The target is an HPr-rel-A system PqqD family peptide chaperone from Hydrogenophaga: MTLAPGDPFAWVCRRTQALYLRRWPDGGVVYDAADGSLSAISPVAAELIERLLDGRPADAESLARHLLQAPPEAEDVEGVRQHLAQFEHMGFIERVSA

The starting design is an 82-residue minibinder: SKEIEKMIEELLEEDKPVEEVAEEIVQYLDERGLTSKQFRAQIAEIVKLADEIIKKTKDPKKKKEYIRKMNELMILILEEIQ

The two are predicted to dock like this:
């Protein structure tokens, strides 16, 4: 996978066997089998996590493009970065260098 | 609810098979006609109730067993609501 120009990070989920996502139209939950925690998430967060659960690295721009099915604006990419920061804080994903 | 609490106690303290408890919980929740938001709140309550029981458990071997059983239960519940 080739990172987009100007984006210094890709993000990857290395915990696909420990995280269990369930979605509804209005949101979702992630169960983390490592610590028994349950996190309530928004529909946007659920779409992003579902994509990252394939274990392939992705950068914020490519994820925003996935969400919108269209070229994203800078604002859209920044919104995705905020979600990715939260997922990293929750221990779901990690950064990888290009 | 007291019904869900009893089911969790049957799983953890009475060694009821995890698959049977998962089916009973899913059926109980389905029969109540919950919105998706309410359903998610009930799932969070299950985790909270289990944590309370596990926290009170002093025997380290039992505590590990309860954690394993709860993981199995949650995975089955989340798979069965598809």
């Amino acid at each position: 996978m080739t990172l987009a120009p100007g984006d210094p990070f890709a993000w990857v989920c290395r915990r696909t066997q420990a995280l269990y996502l369930r979605r509804w139209p209005d949101g979702g939950v992630v169960y983390d089998a490592a610590d028994g925690s349950l996190s309530a998430i928004s529909p946007v967060a659920a779409e992003l996590i579902e994509r990252l659960l394939d274990g392939r690295p992705a950068d914020a721009e490519s994820l925003a493009r996935h969400l919108l099915q269209a070229p994203p604006e800078a604002e859209d990419v920044e919104g995705v970065r905020q979600h990715l920061a939260q997922f990293e804080h929750m221990g779901f994903i990690e950064r990888v260098s290009a | 609810s007291k019904e869900i609490e009893k089911m969790i106690e049957e799983l953890l303290e009475e060694d009821k098979p995890v698959e049977e408890v998962a089916e009973e919980i899913v059926q109980y929740l389905d029969e109540r006609g919950l919105t998706s938001k309410q359903f998610r709140a009930q799932i969070a309550e299950i985790v909270k109730l289990a944590d309370e029981i596990i926290k009170k458990t002093k025997d380290p071997k039992k505590k590990k067993e309860y954690i394993r059983k709860m993981n199995e239960l949650m995975i089955l519940i989340l798979e069965e609501i598809q």

The site lies mostly on the target's strands, where aromatic Y20, W24 and Y31 join R22, V29 and L38, while loops supply D26 and A33. On binder helix 3, S36, F39 and R40 gather around target W24, and I43 meets target L38. Target D26 takes a hydrogen bond from S36 and a salt bridge from R40. On binder helix 4, N71, M74 and L78 meet target Y31, and I75 meets target Y20. In the binder's tail, I81 rests against target R22 and W24.

All structures and outcomes here are computed rather than measured, so each verdict on binding is a prediction. Mutations are always in the binder.

## Mutant 1

Does Q82P favour binding or disfavour it?

Prediction: Favours it. At the tail's tip, glutamine only grazes target R22, whereas proline makes a backbone hydrogen bond to it. Proline's restricted backbone may help position the tail. Q82P is carried forward.

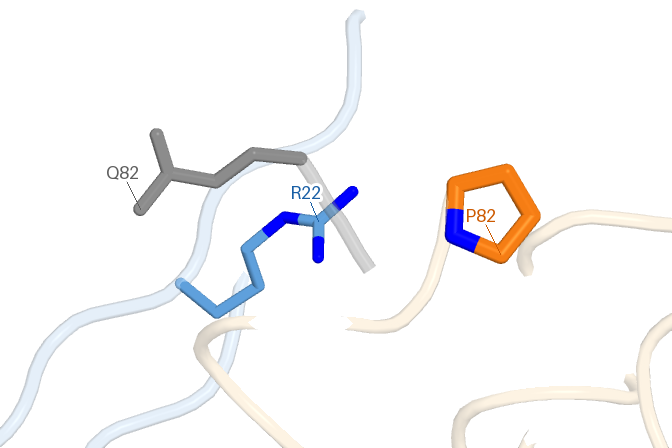
Q82P beside target R22, with the old binder laid onto the new pose, the old side chain gray, the new one orange and the target blue. Each close-up shows one of several predicted models, with close polar atoms joined by dashes; only those that persist from model to model count as bonds in the text.

## Mutant 2

Is R40K+N71I+I81E likely to hurt the interaction?

Prediction: Yes, severely, and the model cannot place the binder reliably. In the best design so far, R40 pairs with target D26, N71 hydrogen-bonds to target Y31 and A33, and I81 touches target R22 and W24. Isoleucine cannot make asparagine's side-chain hydrogen bonds, but no single mutation can be blamed.

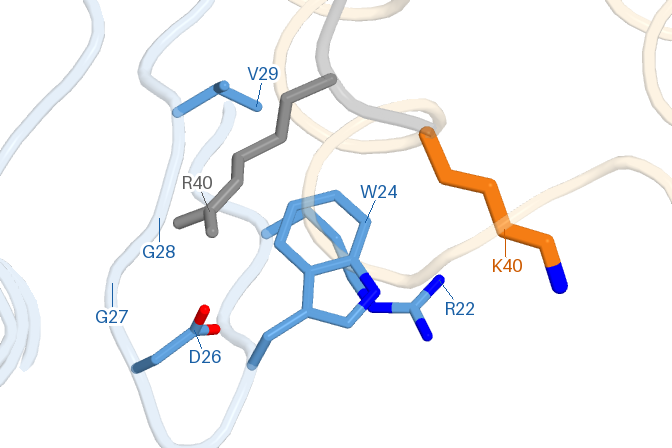
R40K near target W24, D26 and V29, laid onto the earlier pose.

## Mutant 3

With A44I, would you expect a stronger or weaker binder?

Prediction: Weaker. On helix 3, isoleucine turns alanine's glancing contact with target L38 into real packing. Binder V47 also reaches that leucine, while R40 leaves target G27. The added bulk may shift the helix unfavourably, though the contacts do not settle the cause.

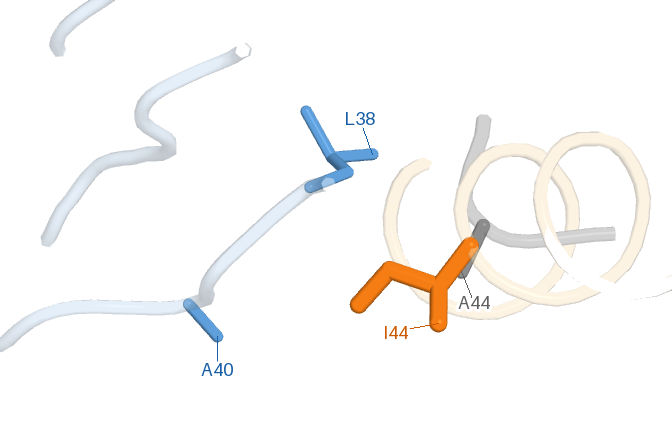
A44I beside target L38 and A40.

## Mutant 4

Does P82W help binding or hinder it?

Prediction: Hinders it. Tryptophan lies against target R22 but gives up proline's backbone hydrogen bond. Neighbouring binder I81 loses its hold on target R22 and W24. A dislodged tail seems to cost more than binder E79 gains by reaching target Y20.

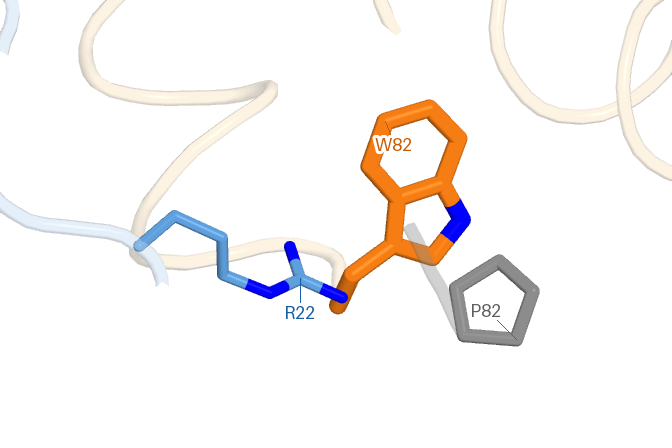
P82W beside target R22, with the old binder laid onto the new pose.

## Mutant 5

Would R40Q+L78D+P82L harm the interaction?

Prediction: Yes, greatly, and no dependable complex emerges. Before the change, R40 pairs with target D26, while L78 and P82 make backbone hydrogen bonds to target R22. Burying a charged aspartate in place of L78 on helix 4 is one plausible cost, though it is not tested alone.

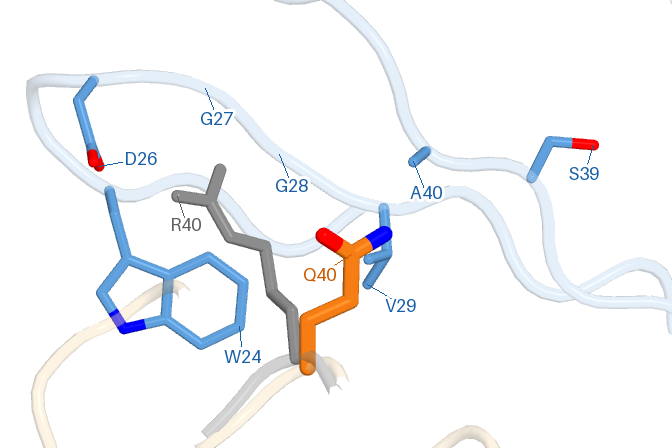
R40Q near target W24, D26 and V29, laid onto the earlier pose.

## Mutant 6

Does I75R make a stronger or weaker binder?

Prediction: Stronger. Both side chains reach from helix 4 to target Y20, but arginine can offer the aromatic ring a positive charge, which may explain the gain. Binder L78 also meets that tyrosine, and V47 meets target Y31 and L38, although R40 leaves target G27. I75R joins Q82P in the best design so far.

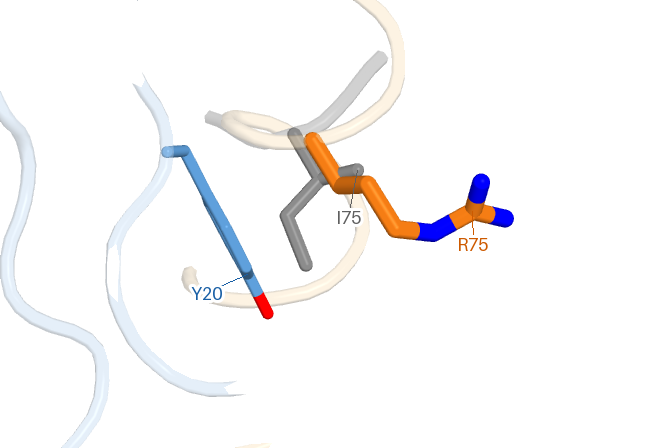
I75R beside target Y20.

## Mutant 7

Does S36D+F39V+M74R favour binding or disfavour it?

Prediction: Strongly disfavours it, leaving the binder's placement uncertain. S36 and F39 normally touch target W24, with S36 hydrogen-bonded to target D26, and M74 covers target Y31. The new aspartate could repel target D26, valine offers less surface, and arginine may bury a charge. Any of these could contribute.

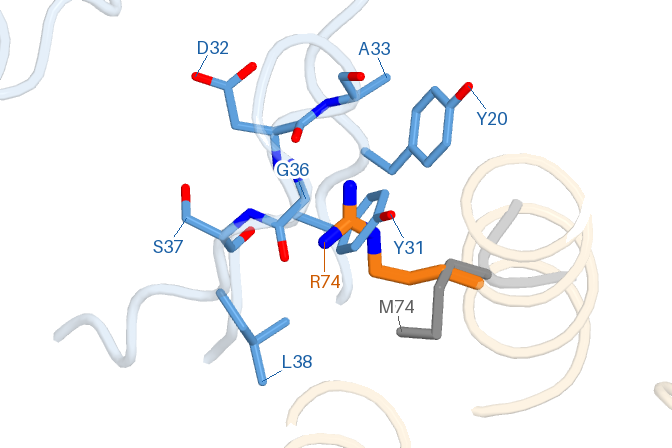
M74R near target Y20, Y31 and L38, laid onto the earlier pose.

## Mutant 8

Is F39L+D51K+P82Q likely to hurt the interaction?

Prediction: No, it should actually help. On helix 3, leucine keeps phenylalanine's contact with target W24, and K51 hydrogen-bonds to the backbone of target G36, where D51 has no lasting partner. The restored Q82 makes backbone hydrogen bonds to target W24 as well as R22, and binder M70 gains target Y31. Lysine's reach may help, but the credit belongs to the set, and all three are carried forward.

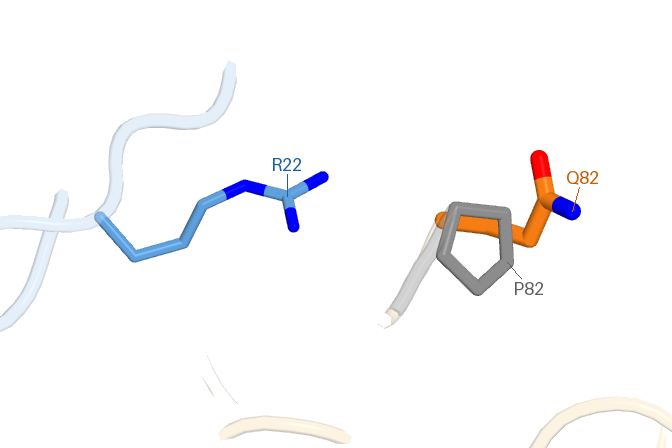
P82Q beside target R22.

## Mutant 9

With L78Y, would you call the binder stronger or weaker?

Prediction: Much weaker. Leucine on helix 4 sits against target Y20 and R22. Tyrosine additionally touches target L21, V29 and Y31, but loses the backbone hydrogen bond to target R22. Binder Q82 also loses its bond to target W24, and I43 leaves target L38. The larger ring probably wedges the backbones apart.

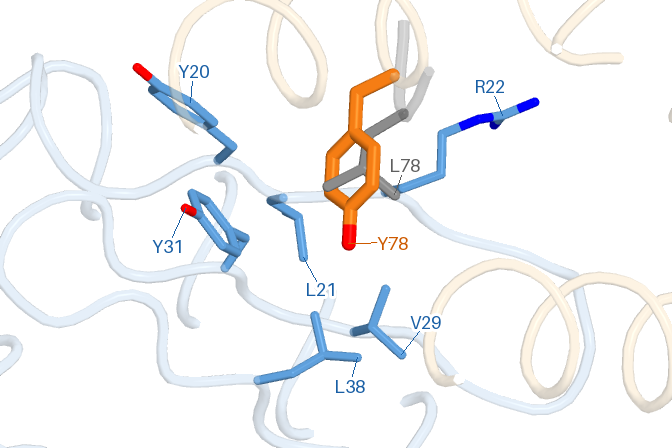
L78Y among target Y20, L21, R22, V29 and Y31.

## Mutant 10

Does M70Y+L78D+I81T work for binding or against it?

Prediction: Heavily against it, with no trustworthy bound arrangement. The mutations replace nonpolar contacts from M70 to target Y31, L78 to target Y20 and R22, and I81 to target W24. L78D again appears in a large loss, which is suggestive without isolating it.

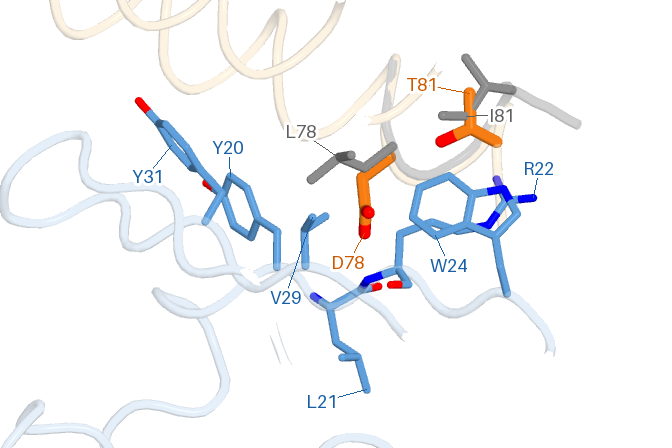
L78D+I81T near target Y20, R22 and W24, laid onto the earlier pose.

## Mutant 11

Would I43W damage the interaction?

Prediction: Yes, badly. Isoleucine on helix 3 spans target W24 and L38, whereas tryptophan meets target R22, W24 and V29. Binder L39 loses target W24, V47 loses target L38, and the R40 salt bridge breaks. The bulky ring appears to unseat its neighbours.

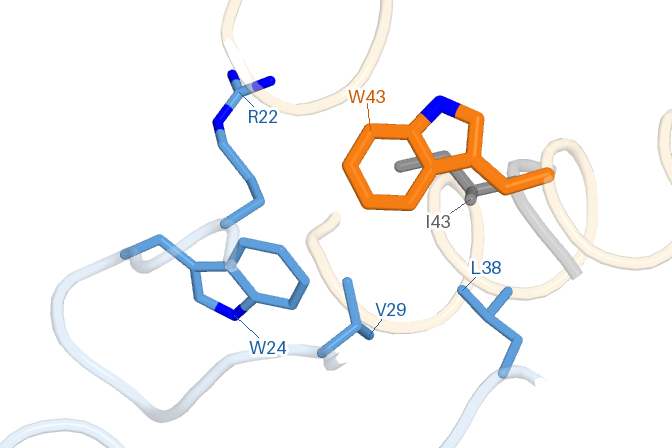
I43W among target R22, W24, V29 and L38.

## Mutant 12

Does M70R give a stronger or weaker binder?

Prediction: Neither; it is comparable to the best design so far. This helix 4 position trades packing against target Y31 for a hydrogen bond to it, while binder V47 loses target L38. The changes may offset each other, and methionine stays.

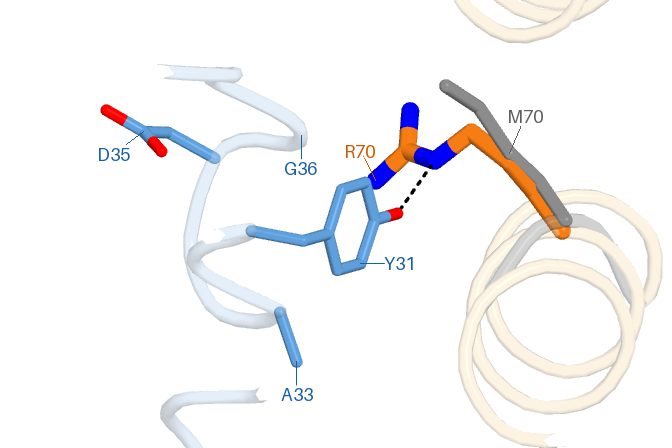
M70R near target Y31, A33, D35 and G36.

## Mutant 13

Does L39W favour binding or disfavour it?

Prediction: Neither, it seems. Tryptophan touches target W24, as leucine and phenylalanine do, suggesting room for different large side chains. Binder I81 gains contact with target R22, while Q82 loses its bond to target W24. Leucine stays.

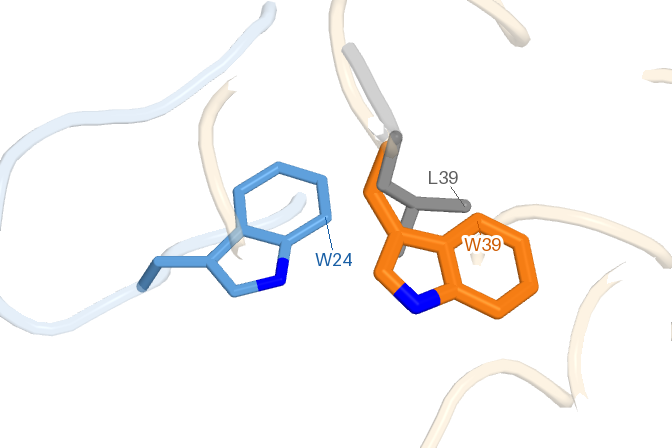
L39W beside target W24.

## Mutant 14

Is A44I+N71I+Q82M likely to hurt the interaction?

Prediction: Yes, sharply, and the model finds no convincing fit. A44I, beside target L38, is already unfavourable alone in an earlier background. N71I removes a polar side chain bonded to target Y31 and A33, and Q82M alters the tail beside target R22 and W24. Their shares of the loss are unknown.

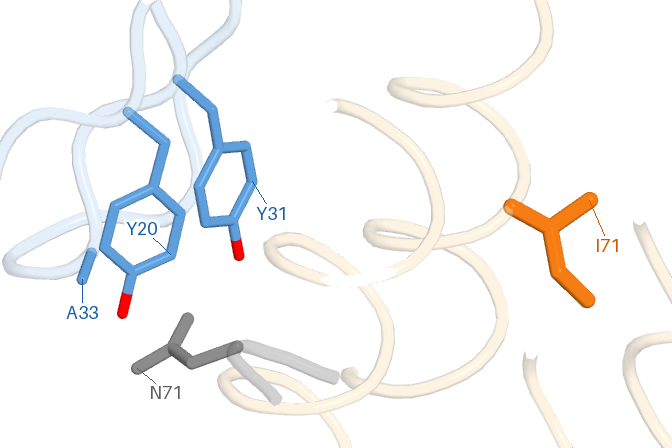
N71I near target Y20, Y31 and A33, laid onto the earlier pose.

## Mutant 15

With R40T, would you expect stronger or weaker binding?

Prediction: About the same. Threonine on helix 3 keeps target V29 but gives up target W24, G27 and the salt bridge to D26. Salt bridges often yield little net gain because water competes for both charges, which may apply here. R40 stays.

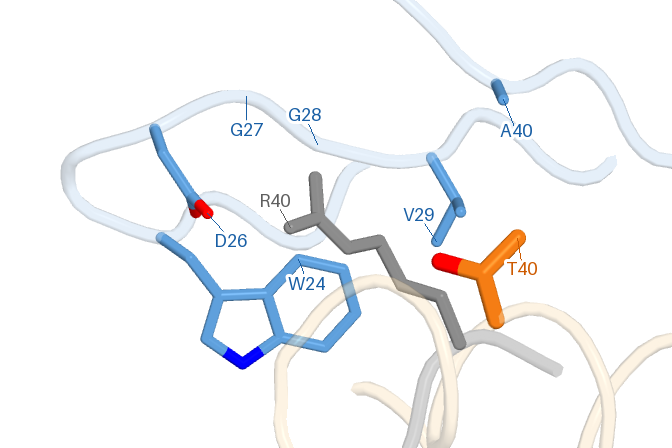
R40T near target W24, D26, G27 and V29.

## Mutant 16

Does I81W help binding or hinder it?

Prediction: Apparently neither. Tryptophan keeps the backbone hydrogen bond to target R22 and shifts its packing from target W24 to R22. Binder Q82 loses its backbone bonds, perhaps balanced by L78 reaching target Y31 and E79 reaching target Y20. I81 stays.

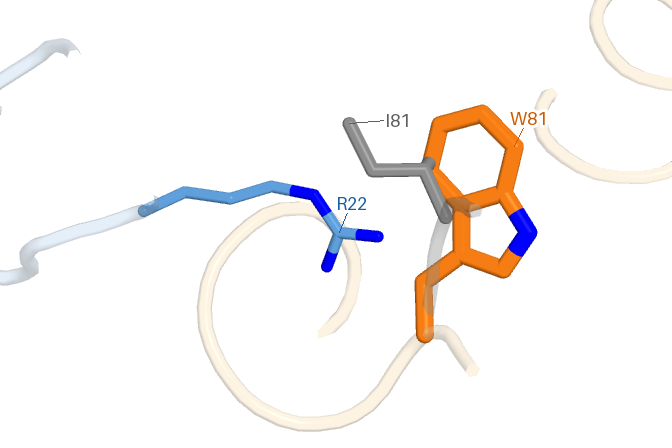
I81W beside target R22, with the old binder laid onto the new pose.

## Mutant 17

Would R40M+M70R+I81V harm the interaction?

Prediction: No, it probably stays the same. M40 lacks the salt bridge but still lies against target W24 and V29, and R70 swaps packing for a hydrogen bond to target Y31. V81 loses target W24 yet keeps the backbone bond to target R22, which may matter more. None is carried forward.

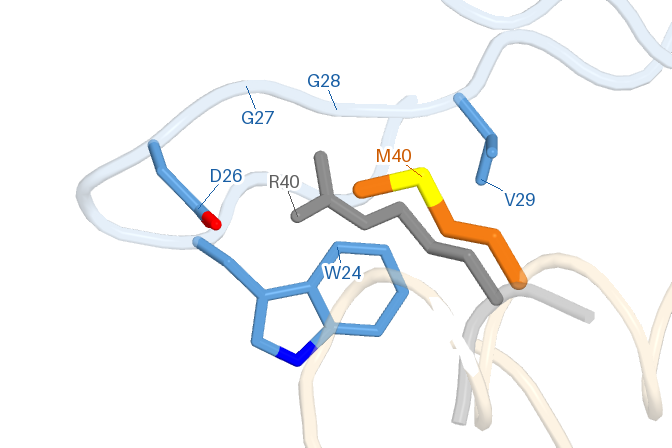
R40M near target W24, D26, G28 and V29.

## Mutant 18

Does I43F+R75V+I81E make a stronger or weaker binder?

Prediction: Weaker. F43 keeps target W24 but loses target L38, and V75 touches target Y20 without arginine's charge. E81 only brushes target R22 despite their opposite charges, and the backbone bond passes to binder I77. Each mutation could contribute to the loss.

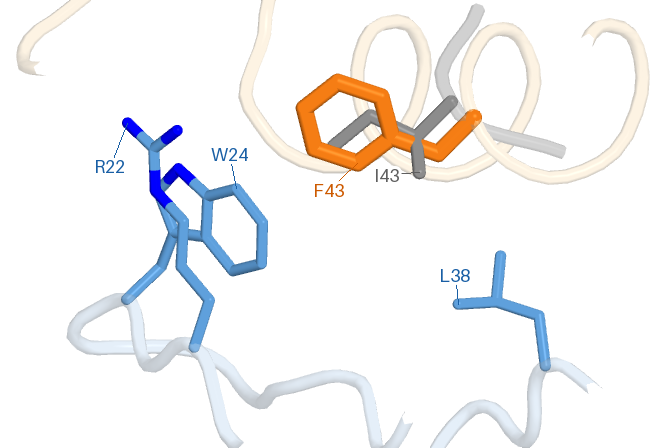
I43F among target R22, W24 and L38.

## Mutant 19

Does E14G+I43L+L49I favour binding or disfavour it?

Prediction: Neither, it seems. Binder positions 14, in a loop, and 49, on helix 3, have no persistent target contact before or after. L43 touches target W24 and L38 more lightly than isoleucine, but its similar size may spare its neighbours. The best design so far is unchanged.

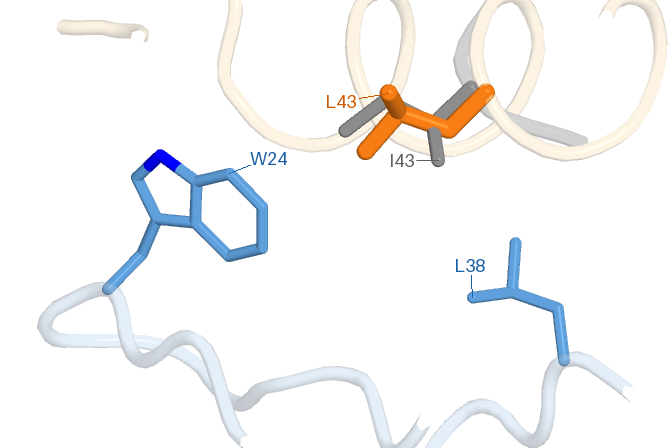
I43L beside target W24 and L38.

## What the target wants

The overall best is mutant 8: SKEIEKMIEELLEEDKPVEEVAEEIVQYLDERGLTSKQLRAQIAEIVKLAKEIIKKTKDPKKKKEYIRKMNELMRLILEEIQ

It differs from the start by F39L+D51K+I75R, since position 82 returns to glutamine. It is predicted to bind far better than the start, with a confidently modelled interface.

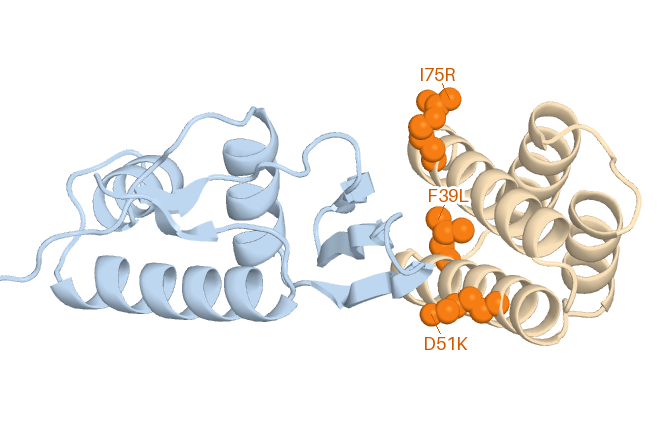
The final complex, with the target pale blue, the binder pale orange and the side chains of F39L+D51K+I75R as orange spheres.

The predictions favour medium-sized aliphatic side chains at the binder's centre: isoleucine or leucine at 43, facing target W24 and L38, and leucine at 78, facing target Y20 and R22. They also favour arginine at 75 against target Y20, and a tail that keeps backbone hydrogen bonding to target R22.

Evidence from combined mutations is less direct. It supports lysine at binder position 51 reaching target G36, serine at 36 beside target D26, and asparagine at 71 and methionine at 74 against target Y31. Binder positions 39, 40 and 70 are more permissive, and 81 accepts nonpolar side chains of different sizes.

The predictions disfavour extra bulk in the form of I43W, A44I, L78Y or P82W, and every combination that puts an acidic residue at binder position 36, 78 or 81. On this surface, a larger side chain can touch more of the target and still lower predicted binding, apparently by displacing the contacts around it.